Designing a minibinder for a bacterial four helix bundle protein

Let's begin with the surface that the binder covers. Our target is a bacterial four helix bundle protein, and the site is a mostly helical face where arginines and acidic side chains mix with hydrophobic patches. The binder lays two helices along it.

Here is the target: MLLTLLFCRDYKEWEPLAKNTLGKQIIRSADSIGGNIAEGVGRGTSGDNKRFVRIARGSLYETQDWLRRAYSRHLLTSDQLDTLKPIIDELAPRLNSYLNSIK

And here is our starting binder: NELRERLERQLDNLEEQLDAVYRDHNRKLIDIDDIIEDLDARAKGGDEEAARLLEEYLAKFEAASDDFDAKRAIFKSAFRALSDRVEELQ

Modelled complex:
Amino acid sequence: MLLTLLFCRDYKEWEPLAKNTLGKQIIRSADSIGGNIAEGVGRGTSGDNKRFVRIARGSLYETQDWLRRAYSRHLLTSDQLDTLKPIIDELAPRLNSYLNSIK
Amino acid sequence: NELRERLERQLDNLEEQLDAVYRDHNRKLIDIDDIIEDLDARAKGGDEEAARLLEEYLAKFEAASDDFDAKRAIFKSAFRALSDRVEELQ
Repeated sequence: MLLTLLFCRDYKEWEPLAKNTLGKQIIRSADSIGGNIAEGVGRGTSGDNKRFVRIARGSLYETQDWLRRAYSRHLLTSDQLDTLKPIIDELAPRLNSYLNSIK
Repeated sequence: NELRERLERQLDNLEEQLDAVYRDHNRKLIDIDDIIEDLDARAKGGDEEAARLLEEYLAKFEAASDDFDAKRAIFKSAFRALSDRVEELQ
């Protein structure tokens, strides 16, 4: 997923403490967004699809929270945040629109 | 039919439980992370007890993160099992 790839590039230079706490959480939650969407598509019913999309939405909110904390702790530059934040913020309305399109 | 409706209610209940797990997990990890940040600052200032406690709280953070991963996997497995049963009723 593009979000995870871009974040992994940036966090490699983080001090070990932050890398092993905030960094791990951001990677895990960001990967979970795509993984749960893909799982929902593979399930074969719209009810099951919707449930996994809602799980993905939870992972999206988790990712947003941890990125805000990383920025407030000066682990991300303004340039890095400007790259990552629009991607994350656009995902929420896209997931909600996708969820509403499932019958 | 009544069985299908009952299984779908069970899926709704599992989703609600997972939402609660998400909220508890985020609050717990954030609380531990705040403590880690404080201990790290004090350890860098020469506080040896803070340095010792930092190791303990890093282990707590890892354990809480692992616990969430395990719970999420269990809930997803339950979703799959119940959904497969609903499909079999078609």

Every structure and effect I describe comes from a computed prediction of the interface, with nothing measured. Each mutant is made from the best design so far, which I call the reference, and is compared with it. All mutations are in the binder.

1. We start with K to R at position 76, in the binder's second helix. The lysine hydrogen bonds to target N36 and rests against F52. The modeled complex suggests that this mutation leaves binding unchanged, so we keep the starting reference. Arginine holds on to target N36 and trades F52 for a salt bridge with E39, while a few contacts shift elsewhere. Either long, positive side chain seems to serve.

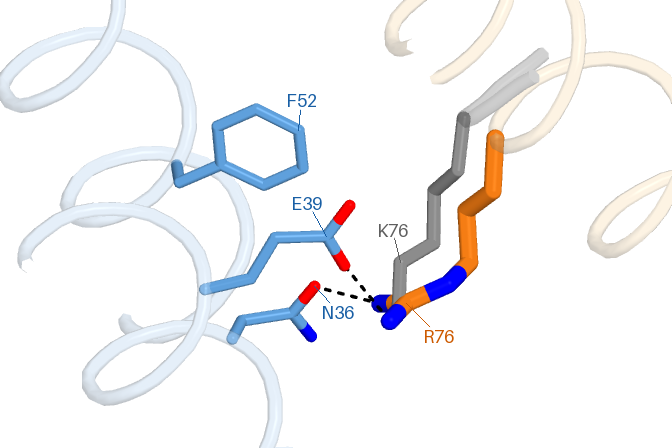
K to R at binder position 76, with the old side chain in gray, the new one in orange, and target N36, E39 and F52 in blue. In every panel, a dashed line is a polar contact in that particular model; the discussion ignores those that don't recur across predictions.

2. Now take F to S at position 61, also in the second helix, where the ring nestles against target T21, Q25 and W66. Predicted affinity goes down. This mutant cannot be placed reliably on the target, so I have no new contacts to describe. A small polar serine probably cannot fill the space that the ring occupies.

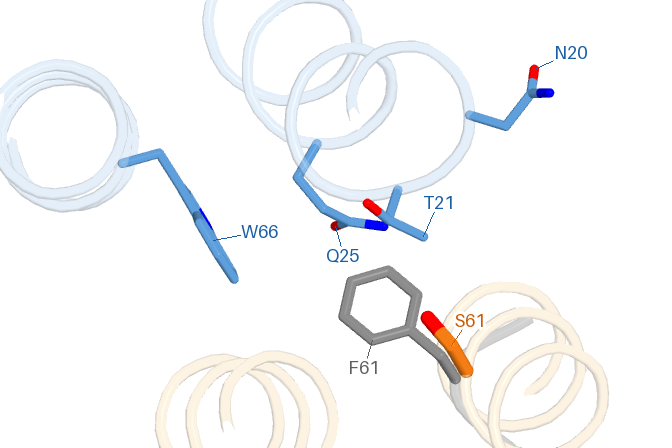
F to S at binder position 61, with target N20, T21, Q25 and W66.

3. In the first helix we have N to H at position 26. The asparagine only grazes target E62 and W66. In predicted binding, the advantage goes to the mutant, which becomes our reference. Histidine fits against target E62, D65 and W66, and hydrogen bonds to the latter two. Its larger ring likely reaches across a gap, offering both a flat surface and polar nitrogens to this acidic and aromatic patch.

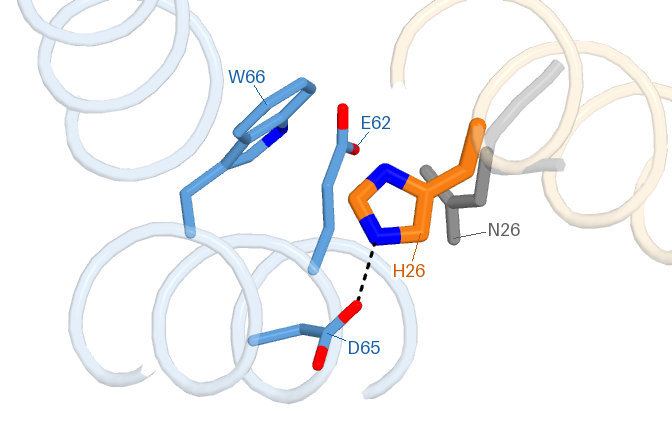
N to H at binder position 26, with target E62, D65 and W66.

4. Further along that helix comes D to Q at position 34, where the aspartate forms a salt bridge with target R69. The modeled complex suggests no change in binding, and the reference stands. Glutamine hardly meets R69, so the bridge appears dispensable, perhaps because binder D33 also pairs with that arginine.

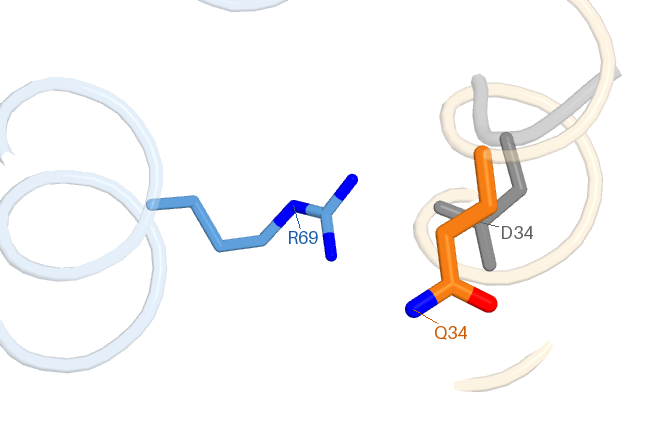
D to Q at binder position 34, with target R69.

5. Next is E to D at position 62, in the binder's second helix. This glutamate has no consistent partner on the target. Predicted affinity stays the same. The shorter aspartate does form a salt bridge with target K24, but such pairs often gain little over the contacts with water that they replace.

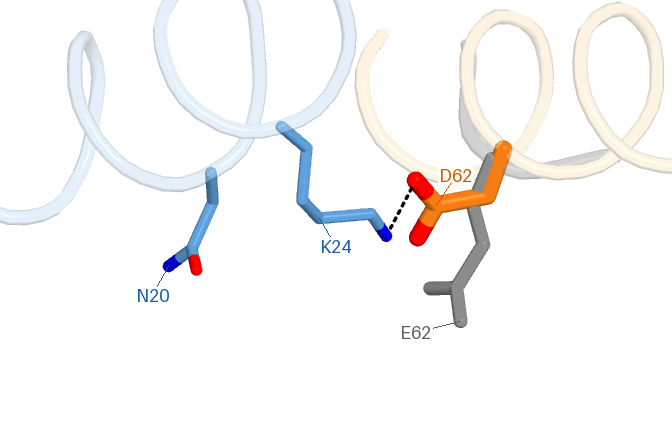
E to D at binder position 62, with target N20 and K24.

6. Consider R to K at position 80, in the second helix. The arginine pairs with target E39 and lies against target R43, despite their shared positive charge. Against the reference, predicted binding is a tie. Lysine gives up both the bridge and the packing while staying near R43, which suggests that those contacts add little overall.

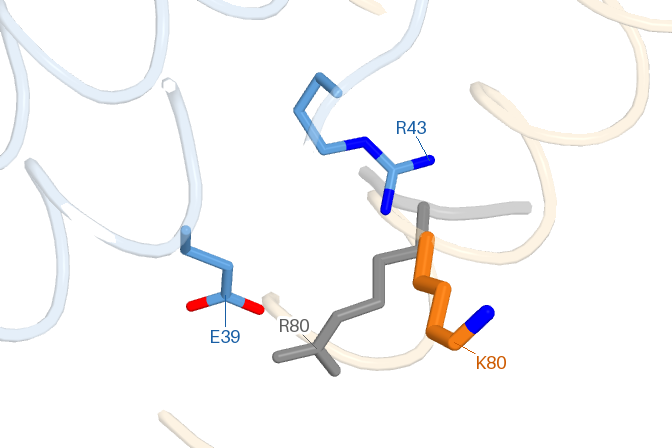
R to K at binder position 80, with target E39 and R43.

7. Early in the first helix we have L to Y at position 11, where the leucine leans on target R51. The modeled complex suggests that this mutation loosens binding. Tyrosine still touches R51 and adds a hydrogen bond to target D48, but binder D12 loses its salt bridge with R51, and binder H26 its hydrogen bond to target W66. The bulkier ring may shift how the helix sits, costing more than the new bond returns.

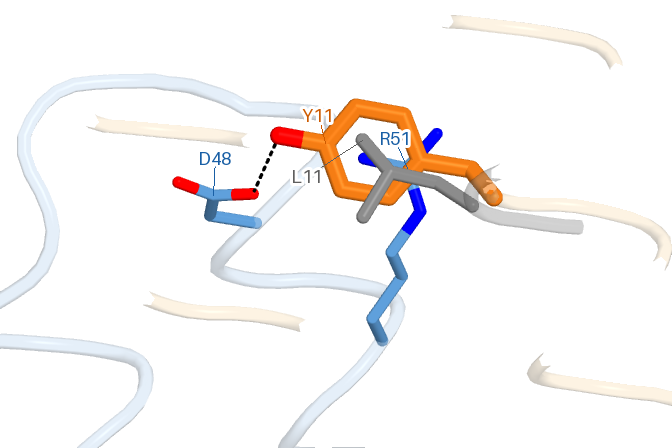
L to Y at binder position 11, with target D48 and R51.

8. Now for I to L at position 30, in the first helix, where the isoleucine contacts target W66 and R69. Predicted affinity holds level, so isoleucine stays. Leucine touches the same two residues, and the site seems indifferent to where a hydrophobic side chain of this size branches.

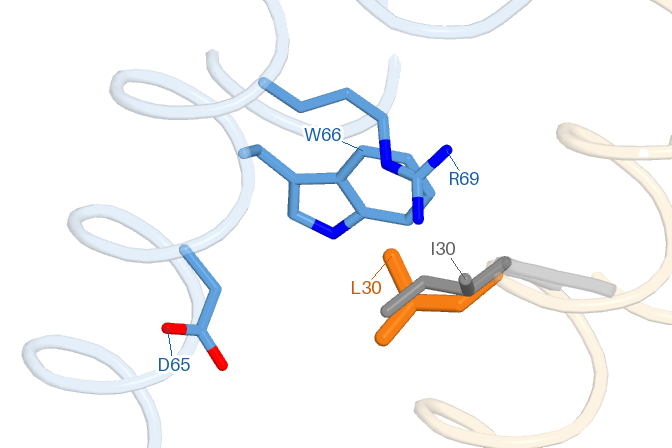
I to L at binder position 30, with target D65, W66 and R69.

9. Back in the second helix, take D to E at position 66. The aspartate makes a salt bridge with target R28. Mutant and reference tie in predicted binding. The longer glutamate finds no lasting contact, so this bridge also looks optional, possibly because binder D69 offers R28 another partner.

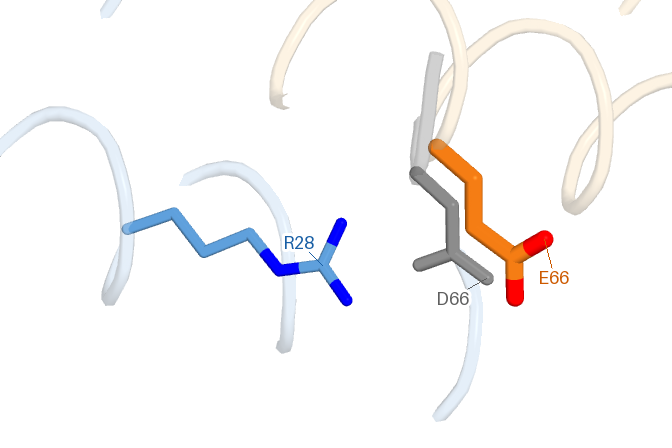
D to E at binder position 66, with target R28.

10. Toward the end of that helix is S to K at position 83. The serine hydrogen bonds to target R43 and D48. The modeled complex suggests looser binding than the reference. Lysine lies against D48 without forming a salt bridge, both hydrogen bonds vanish, and binder D84 loses its bridge to target R43. The long side chain probably fits poorly where a small hydroxyl sits comfortably.

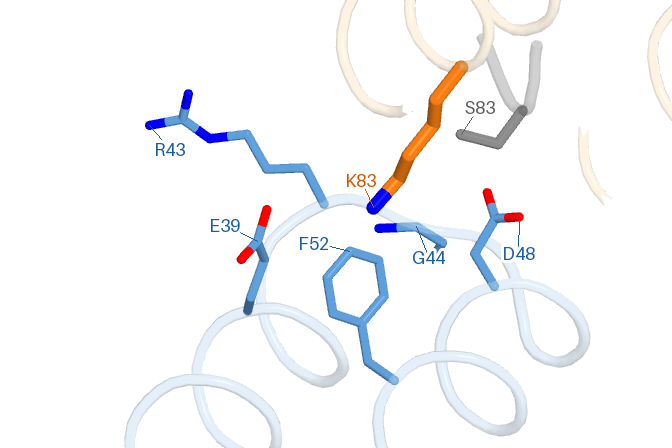
S to K at binder position 83, with target E39, R43, G44, D48 and F52.

11. One turn on comes E to A at position 87, where the glutamate rests on the target's loop at G44 and T45. Predicted affinity is unchanged. Alanine makes no regular contact with the target, so touching the loop from this position appears to matter little.

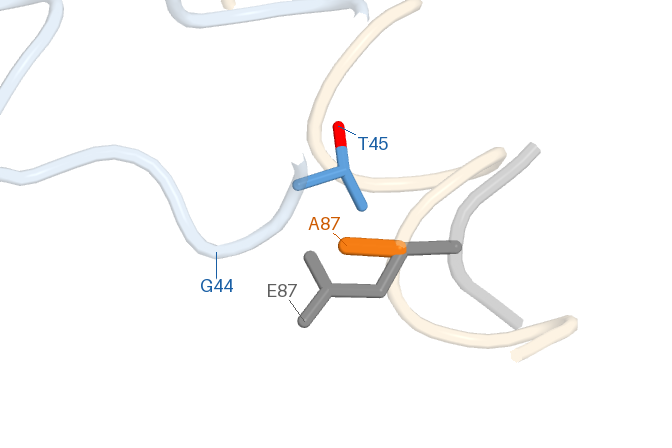
E to A at binder position 87, with target G44 and T45.

12. Next, R to E at position 72, midway along the second helix. In the reference, the arginine has no stable contact with the target. Predicted binding favors the mutant, and we carry E72 forward alongside H26. Glutamate has no stable contact either. Elsewhere, binder E87 gains a salt bridge with target R43, while binder E15 loses one with target R51. The contacts don't explain this result. One possibility is relief of repulsion from an arginine-rich face, since in the starting complex binder R72 lies near target R28.

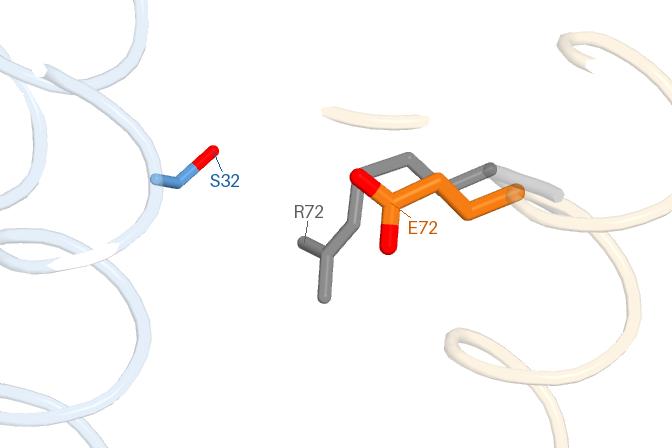
R to E at binder position 72, with target S32.

13. Now take S to Y at position 83, replacing the serine that bonds to target R43 and D48. The modeled complex points to weaker binding. Tyrosine spreads over target R43, T45 and D48 but makes neither hydrogen bond, and binder D84 again loses its salt bridge. Together with the lysine mutant, this suggests that extra bulk cannot replace the serine's close polar fit.

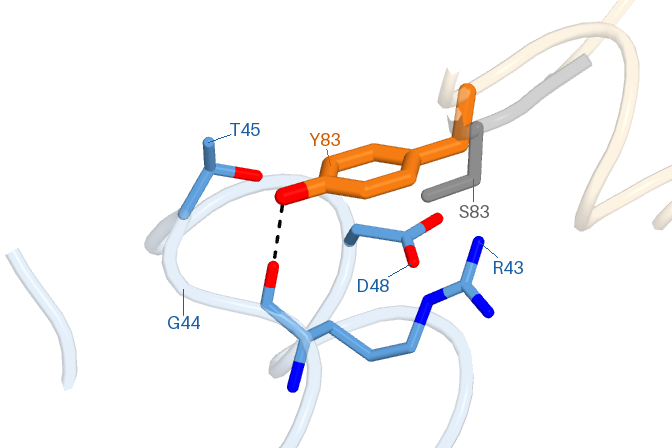
S to Y at binder position 83, with target R43, G44, T45 and D48.

14. In the first helix we have E to P at position 15. The glutamate lies along target R51 and forms a salt bridge with R54. Predicted affinity falls. Proline touches both arginines but has no charge to offer, and binder E8 loses its bonds to target R51. Proline also lacks the backbone hydrogen that a helix relies on, so distortion may add to the cost.

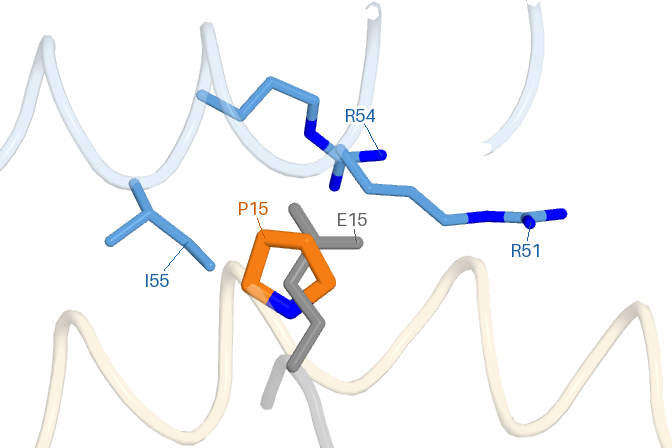
E to P at binder position 15, with target R51, R54 and I55.

15. Consider D to S at position 84, in the second helix, where the aspartate pairs with target R43. In predicted binding, neither design has the advantage. Serine only brushes R43, while binder H25 picks up a hydrogen bond to target Q25. The bridge seems expendable, so its loss alone is unlikely to explain the results at position 83.

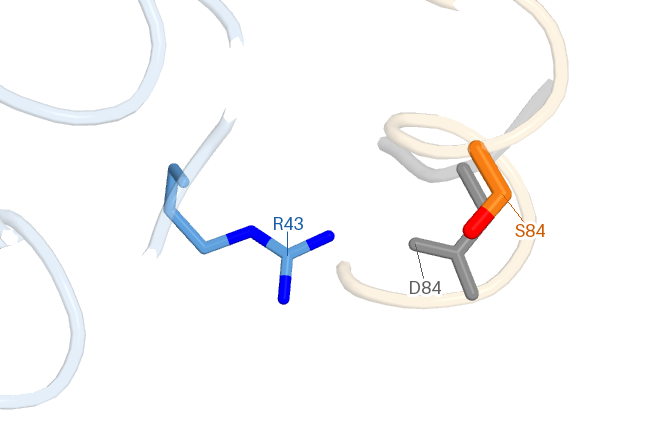
D to S at binder position 84, with target R43.

16. With D to Y at position 84, we replace that same partner of target R43. The modeled complex suggests that binding is unaffected. Tyrosine settles on no target residue, and binder E87 also loses its bridge to R43. The ring can presumably stay clear of the interface here, unlike at position 83.

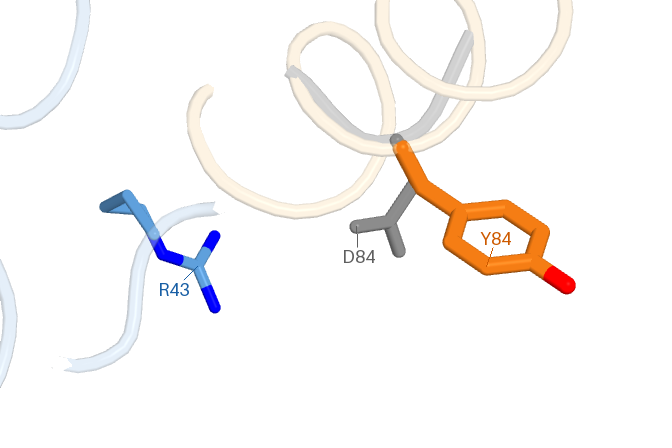
D to Y at binder position 84, with target R43.

17. Midway along the first helix is Y to R at position 22. In the reference, the tyrosine sits against target I55. Predicted affinity goes up, and this mutant becomes the reference. Arginine lies across target G58 and E62, while binder F79 now meets target I55 and binder K76 meets target F52. A flexible positive side chain may suit the space over the glycine and the acid beside it, although no salt bridge to E62 appears.

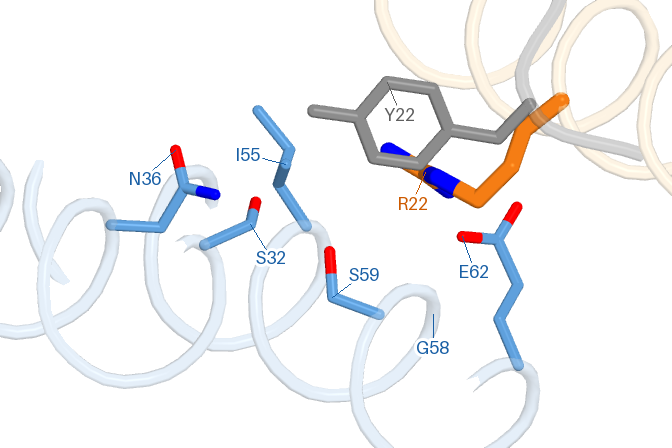
Y to R at binder position 22, with target residues including I55, G58, S59 and E62.

18. Now D to E at position 84, where the aspartate still bridges to target R43. Predicted binding is a tie, and the reference stands. Glutamate keeps the charge but has no persistent target contact. As with serine and tyrosine, the position appears tolerant.

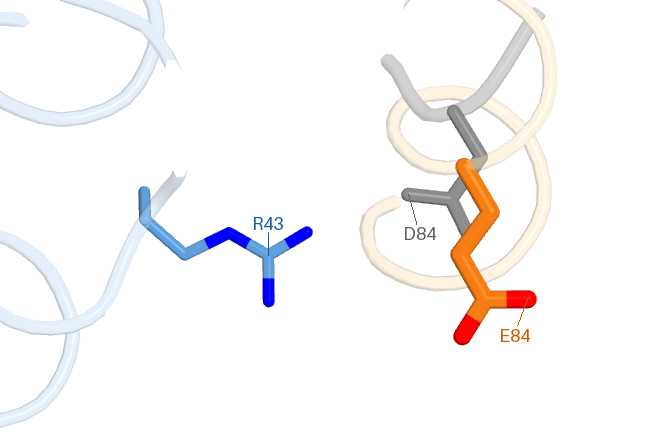
D to E at binder position 84, with target R43.

The best design overall is therefore mutant 17, which carries N to H at position 26, R to E at position 72 and Y to R at position 22. Its predicted binding is far better than that of the starting design, and its interface is modeled with confidence.

Here is its sequence: NELRERLERQLDNLEEQLDAVRRDHHRKLIDIDDIIEDLDARAKGGDEEAARLLEEYLAKFEAASDDFDAKEAIFKSAFRALSDRVEELQ

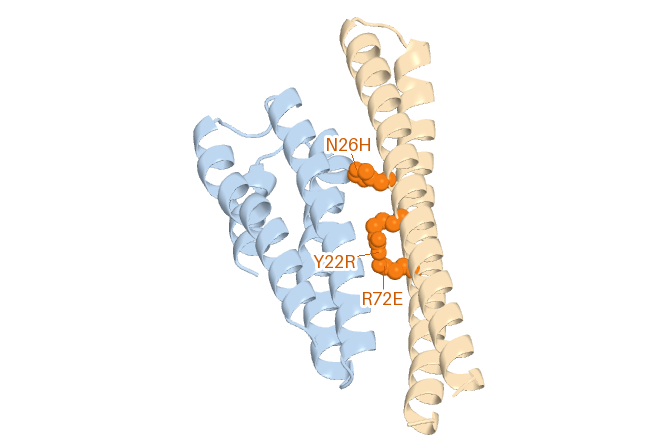
The whole final complex, with the target in pale blue, the binder in pale orange, and the side chains that differ from the start as orange spheres.

So what does this target want from a binder? Around target W66, the predictions favor a large hydrophobic ring, phenylalanine, at binder position 61, and a histidine at 26 that both packs and hydrogen bonds. They favor arginine over tyrosine at 22, facing target G58 and E62, and glutamate over arginine at 72, possibly for its charge. Near target R51 and R54 they favor leucine at 11 and a helix-compatible acid at 15, and beside target D48, a small hydrogen-bonding serine at 83.

Binder positions 30, 34, 62, 66, 76, 80, 84 and 87 tolerate the substitutions we have seen, several of which remove a salt bridge. What the predictions tell us to avoid is a small polar residue at 61, a bulky ring at 11, a large side chain at 83 and proline at 15.